The binder covers a largely helical surface near the C-terminus of a glutaredoxin from Dimargaritaceae, where leucines lie among acidic and amide side chains.

Target sequence: MASMLTADGKCRVQVYGSTISGNRKYKTEITKLDHFLQADEIPYEFIDIASNEEAKAYMRRKTKVGMVLPQVFCDGEFRATFEEVAEAVEIYQLRGILGLEDDPVNLDDLSDLNQLTEEQLAQLSAEIEKAPAKVPTRTT

Starting binder, a two-helix minibinder of 77 residues: RIERIIRLIRQARENLMIIFLYSRRRAAARAAGEEGEEEAEEYAEMDRMADRHEARLMRVLRILIRELIRELIREAQ

Backbone model:
Amino acid sequence: MASMLTADGKCRVQVYGSTISGNRKYKTEITKLDHFLQADEIPYEFIDIASNEEAKAYMRRKTKVGMVLPQVFCDGEFRATFEEVAEAVEIYQLRGILGLEDDPVNLDDLSDLNQLTEEQLAQLSAEIEKAPAKVPTRTT
Amino acid sequence: RIERIIRLIRQARENLMIIFLYSRRRAAARAAGEEGEEEAEEYAEMDRMADRHEARLMRVLRILIRELIRELIREAQ
Repeated sequence: MASMLTADGKCRVQVYGSTISGNRKYKTEITKLDHFLQADEIPYEFIDIASNEEAKAYMRRKTKVGMVLPQVFCDGEFRATFEEVAEAVEIYQLRGILGLEDDPVNLDDLSDLNQLTEEQLAQLSAEIEKAPAKVPTRTT
Repeated sequence: RIERIIRLIRQARENLMIIFLYSRRRAAARAAGEEGEEEAEEYAEMDRMADRHEARLMRVLRILIRELIRELIREAQ
């Protein structure tokens, strides 16, 4: 597993946000973003641009999306908006879009998860092989 | 490694096809009104099993596709 921390023990991932935003969309997204990152065990530093003008200037300089919040950075580079994070989570690409992938996924674990038991296959196949269901004669 | 990923994707797709065909058969049976009272609980259990495995296999497939894309990008470098 790739290191999630710098050599100095700081988080590689930064989430830029605002503690004074009253925007309901932002509040929902920052909560969901936190849940997504925690589910993948990705430590991150929250950076409040409302209280940190240097961080706000840095984000403005390095971003690819203007002043949209939240924004996710890794190793000082812009990686994703919330929407891009949410889409990546759906296809298990979160670590990939954040640039955290150094090691390949364990294919033996995926091979095990791929399996149906012989009993399960037999049950499903037996139903599949039944004659097509007849459409009943309709009485209107 | 790429070949193994492709083989695993094929396996996941084959099992998903079986579940898809099962679900189509069940949908046709419901539309035709052929669910007997005595069979309803057995079919409900099978439907839940099919749904669980579909969700799991779709997750595996998405991960395998991500890994394939990653490996193809590596090889192109």

All structures and binding effects here are computed, not measured. Each design adds mutations to the parent sequence, the best binder so far, and is compared with it.

## Design 1

With R25L and I63L, the design ranks far lower. In the parent, R25 hydrogen-bonds to the backbone of target A131, which a leucine side chain cannot do, while I63 rests on target V105 and L110. The variant has no reliable pose to show which change matters.

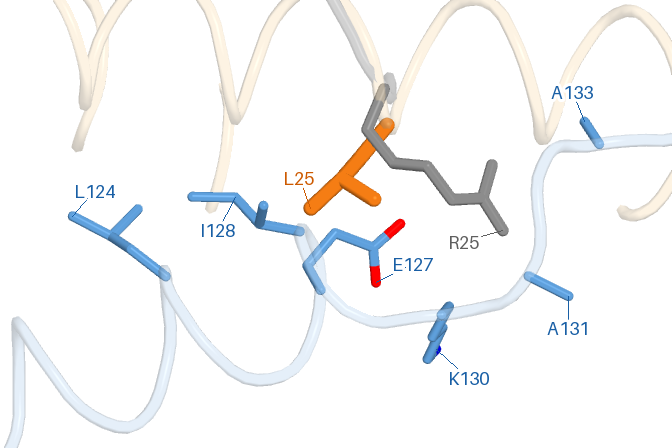
R25L on the parent's pose near target E127 and A131, with the old side chain gray, the new one orange and target residues blue. Throughout, dashed lines are the polar contacts of just the one model drawn; the description keeps to bonds found in a majority of the models.

## Design 2

I18A, Y22E and L57I are predicted to impair binding severely, leaving the pose uncertain. Binder I18 and Y22 normally cover target L124, and L57 meets target N114. Alanine removes hydrophobic bulk, and glutamate would bring a negative charge toward target E127; either could contribute.

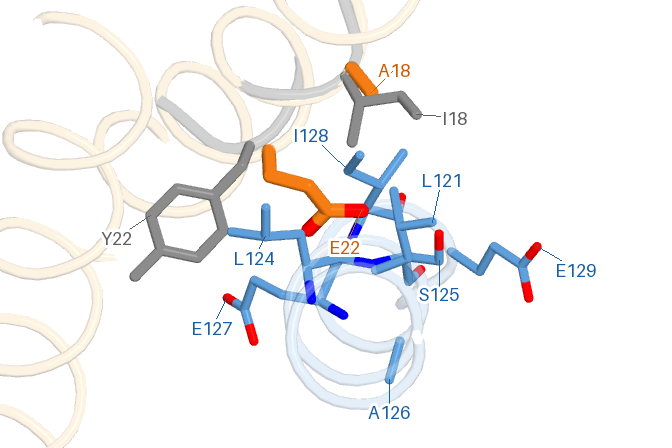
Y22E and I18A on the parent's pose, with target L124, E127 and I128.

## Design 3

For L8S, M46F and R56Y, the predicted effect is strongly negative. No dependable complex emerges. Serine probably cannot replace leucine against target L107, and tyrosine is unlikely to reproduce arginine's hydrogen bonds to the target backbone at L113 and Q115. Binder M46's contact with target Q123 is also at stake.

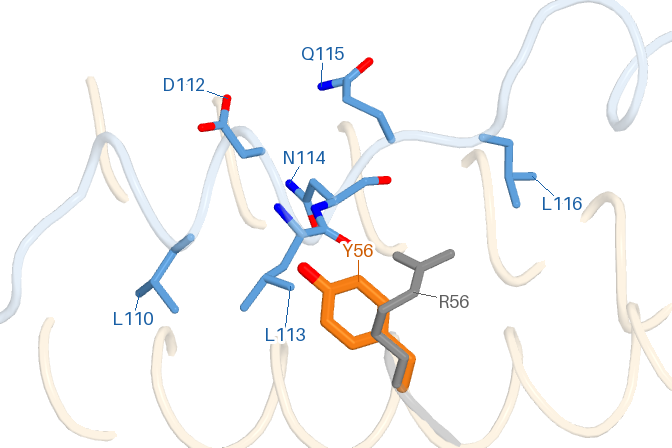
R56Y on the parent's pose, beside target L113 and Q115.

## Design 4

The combination of L8T, A28V and A50S scores far below the parent and cannot be placed with confidence. Binder A28 and A50 make little or no contact, so suspicion falls on position 8. Threonine is short, polar and less suited to helices than the leucine that lies on target L107 and S111.

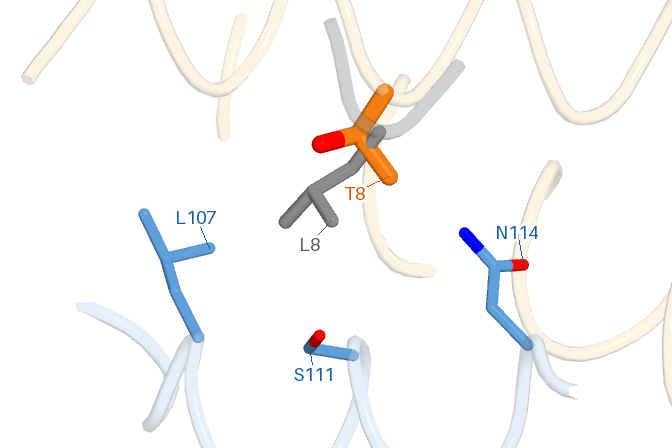
L8T on the parent's pose, facing target L107, S111 and N114.

## Design 5

Y22M with R70W is predicted to diminish binding sharply. The pair removes an aromatic ring spanning target L124, E127 and I128, along with a salt bridge to target E101. With the new pose unresolved, the two losses cannot be weighed separately.

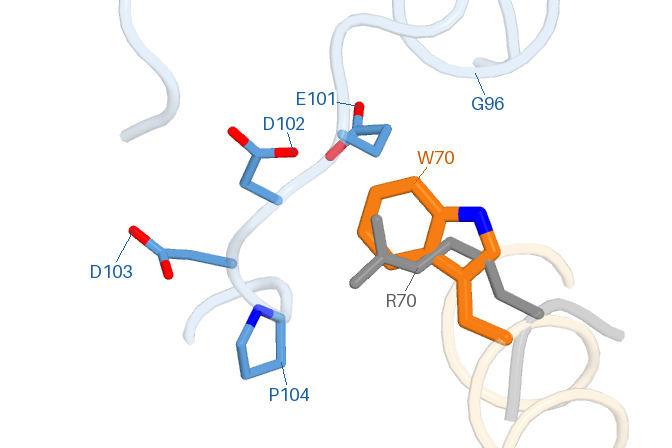
R70W on the parent's pose, near target E101 and D103.

## Design 6

V60P and E71M together rank lower, with no trustworthy pose. Binder V60 sits against target L110 and L113, whereas E71 has no steady partner. Proline lacks the backbone NH that a helix needs, so it may distort the second helix at the interface.

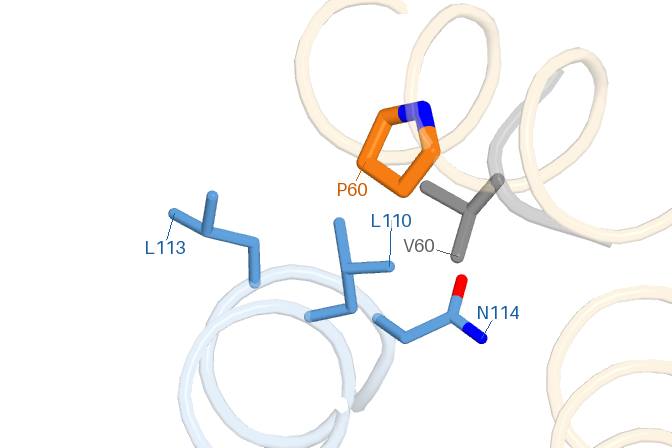
V60P with target L110, L113 and N114.

## Design 7

The predicted effect of R4L, R59Y and E67Y is negative, and the binder's placement is doubtful. Leucine forfeits R4's salt bridge to target D108, a plausible cost. Tyrosines replace E67, which touches target V105, and R59, which has no regular contact.

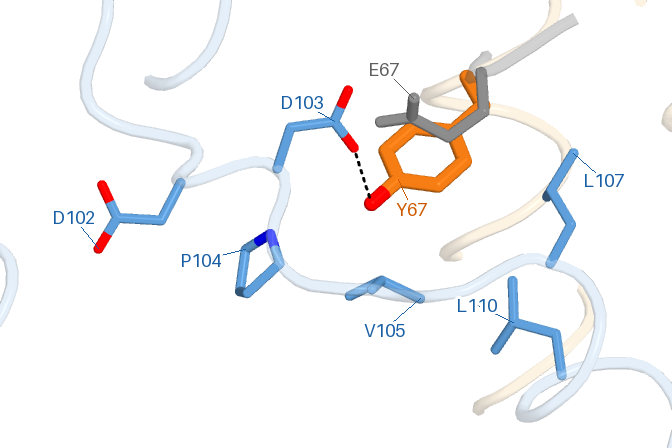
E67Y near target V105 and L107.

## Design 8

A design carrying E34D and M49D scores far below the parent and finds no convincing pose. Binder E34 only grazes the target, but M49 lies across target Q120 and L124. A short, charged aspartate against that leucine is the likelier problem.

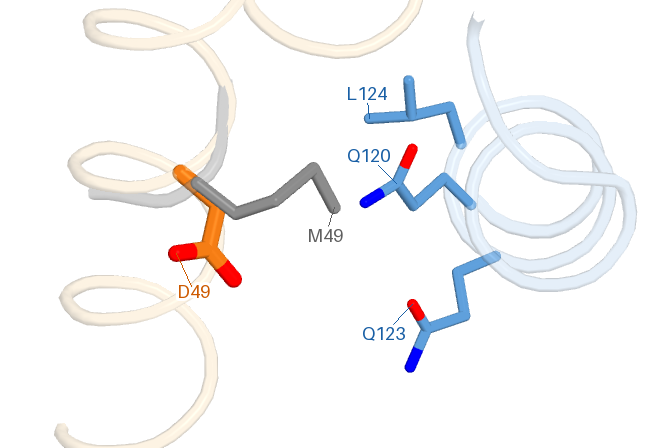
M49D on the parent's pose, with target Q120, Q123 and L124.

## Design 9

R25N, E34F and R66I are predicted to impair binding, again without a clear pose. Of the replaced residues, only R25 has substantial contacts. Asparagine can form hydrogen bonds but may be too short to reach the backbone of target A131.

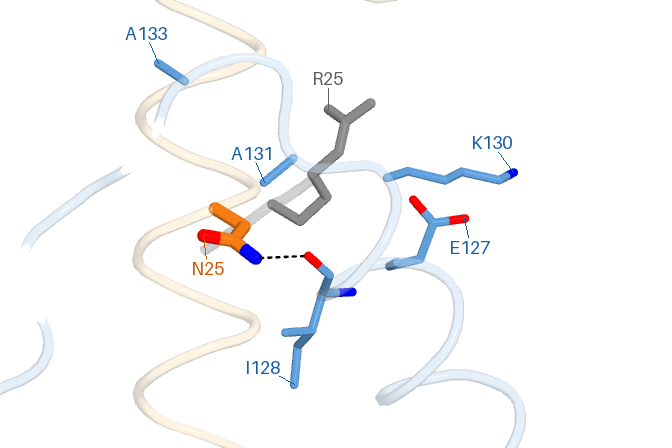
R25N near target E127 and A131.

## Design 10

With R26E, E34R and V60P, the design ranks far lower and its pose is unreliable. Reversing R26's charge would turn a salt bridge with target E127 into repulsion, and proline again threatens the helix. The starting binder remains the parent.

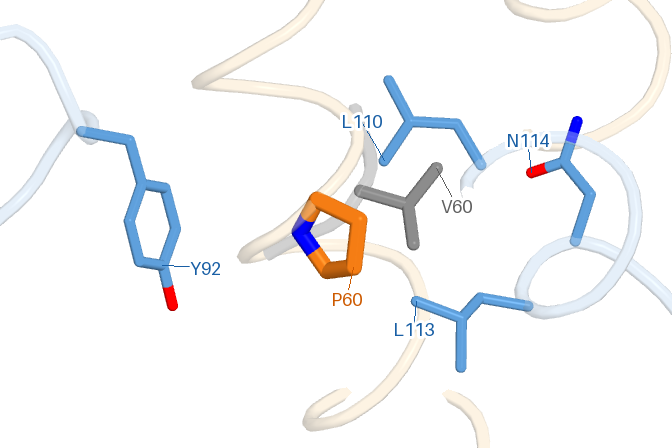
V60P on the parent's pose, beside target L110 and L113.

## Design 11

H53L, R62K and R70W are predicted to improve binding. Binder L53 gives up histidine's hydrogen bond to target Q120 but still touches Q120 and L116, and its nonpolar side chain may suit that leucine better. Binder K62 trades contact with target Y92 for a salt bridge to target E87.

W70 loses the bonds to target E101 and merely brushes target F78. Those bonds thus seem dispensable, casting suspicion on Y22M in design 5. No mutation can claim the gain alone, and all three carry forward.

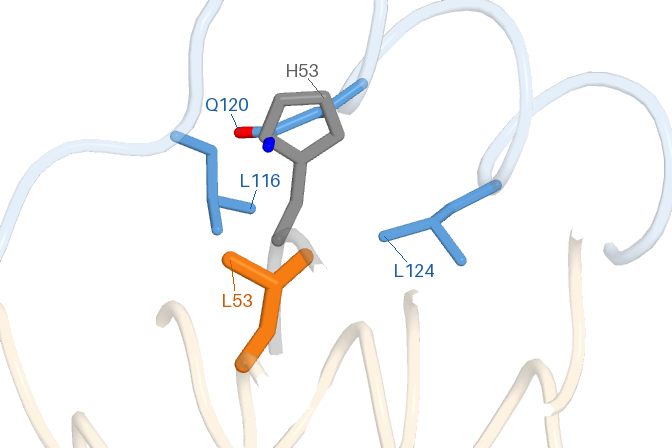
H53L with target L116, Q120 and L124.

## Design 12

L8M, A29V and A55N leave predicted binding about the same. Binder M8 retains leucine's contacts and also reaches target L110. Binder V29 hardly meets the target, and N55 has no steady partner. The added contact brings no net benefit, and the parent stays.

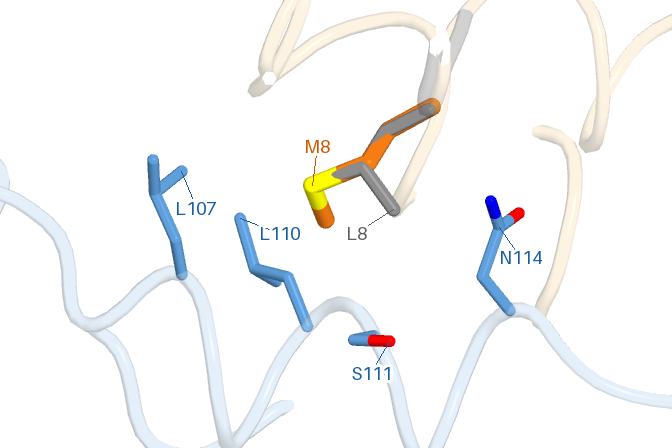
L8M among target L107, L110, S111 and N114.

## Design 13

Combining L8M, A55N and L57F is predicted to boost binding. The pose shifts, and binder position 57 moves from target N114 to T117 and L121, offering that leucine a broad nonpolar ring. M8 again reaches target L110, while N55 now hydrogen-bonds to the backbone of target A39 and touches target D40.

Comparison with design 12 points to F57, although A29V is also absent here. This design becomes the parent.

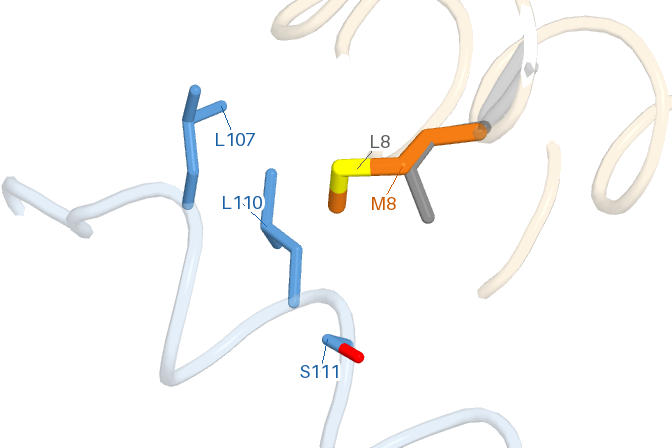
L8M beside target L107, L110 and S111, with the old binder laid onto the new pose.

## Design 14

L53F and F57Y have a strongly negative predicted effect. In a shifted pose, binder F53 touches target L116 and Q120. Y57 leaves target T117 and L121 for N114 and L116, and hydrogen-bonds to the backbone of target Q115. The extra bulk may fit poorly, but these reasonable contacts do not explain so large a drop.

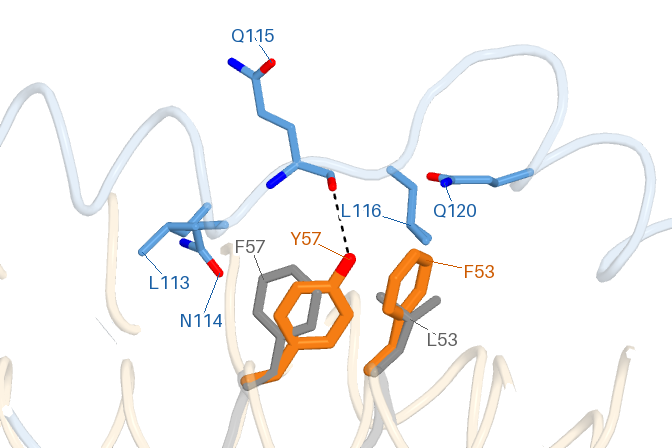
F57Y and L53F near target N114, Q115, L116 and Q120, with the old binder laid onto the new pose.

## Design 15

The reversions M8L and K62R score below the parent. The pose shifts, and binder R62 gains a salt bridge to target E87, where lysine in this parent has no steady contact. L8 regains a backbone hydrogen bond to target N114 but misses target L110, so methionine's longer reach may matter in this background.

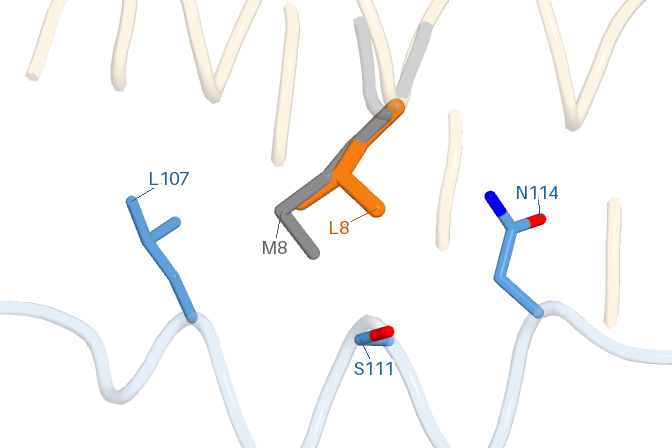
M8L near target L107, S111 and N114, with the old binder laid onto the new pose.

## Design 16

R25S with L53R ranks far lower. The binder adopts a different pose in which neither new residue holds the target. R25 has only glancing contacts in this parent, whereas L53 lies against target T117 and Q120, so placing a long, charged side chain at 53 is the likelier cause.

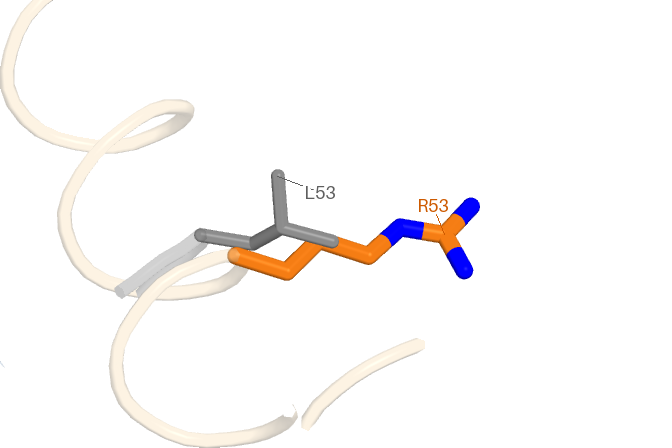
L53R with the old binder laid onto the new pose, and no target residue close enough to draw.

## Design 17

With L21M and K62R, the design scores above the parent, and both mutations are kept. Binder M21 preserves leucine's contact with target I128, and R62 forms a salt bridge with target E101. Binder N15 leaves target L121 for L116 and hydrogen-bonds to the backbone of target N114.

K62R also appears in the lower-ranked design 15, so its value may depend on M8 or M21, or the gain may come from M21 itself.

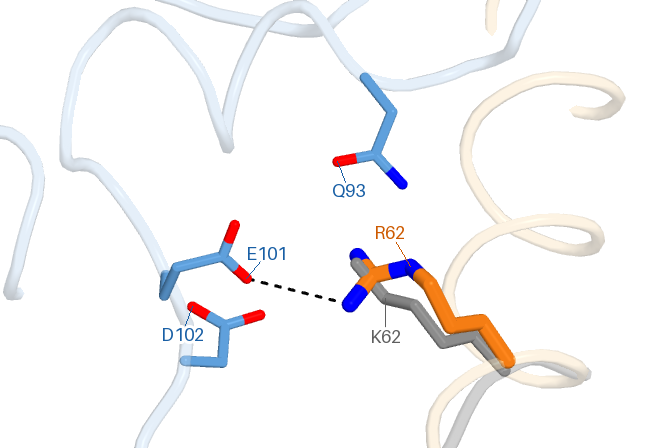
K62R with target Q93, E101 and D102.

## What the target wants

Design 17 is the best overall, ranking far above the start with a confidently predicted interface. It carries L8M, L21M, H53L, A55N, L57F and R70W.

Final sequence: RIERIIRMIRQARENLMIIFMYSRRRAAARAAGEEGEEEAEEYAEMDRMADRLENRFMRVLRILIRELIWELIREAQ

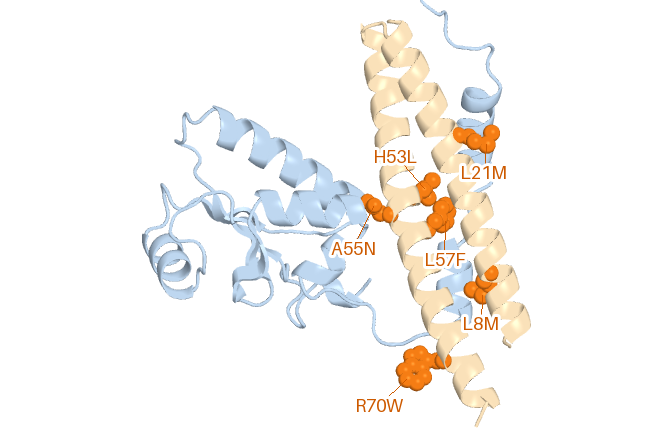
The final complex, with the target pale blue, the binder pale orange and side chains that differ from the start as orange spheres.

The predictions favor substantial hydrophobic side chains along the target's leucines, though every design changes several residues and single-position preferences remain inferences. Binder M8, V60, I63 and L64 share target L110, with M8 also covering target L107. Binder I18, M21, Y22 and M49 cover target L124 and I128. Between these patches, binder L53 and F57 flank target L116.

Around this core, the models favor complementary polar groups. Binder R4, R56, R59 and R62 pair with target D108, E41, D40 and E101, respectively. Binder N15 hydrogen-bonds to target N114, Y43 to target E127 and K130, and N55 to the backbone of target A39.

The predictions argue against small polar residues at binder position 8, proline at 60, acids at 22, 26 or 49, arginine at 53, and phenylalanine at 53 paired with tyrosine at 57.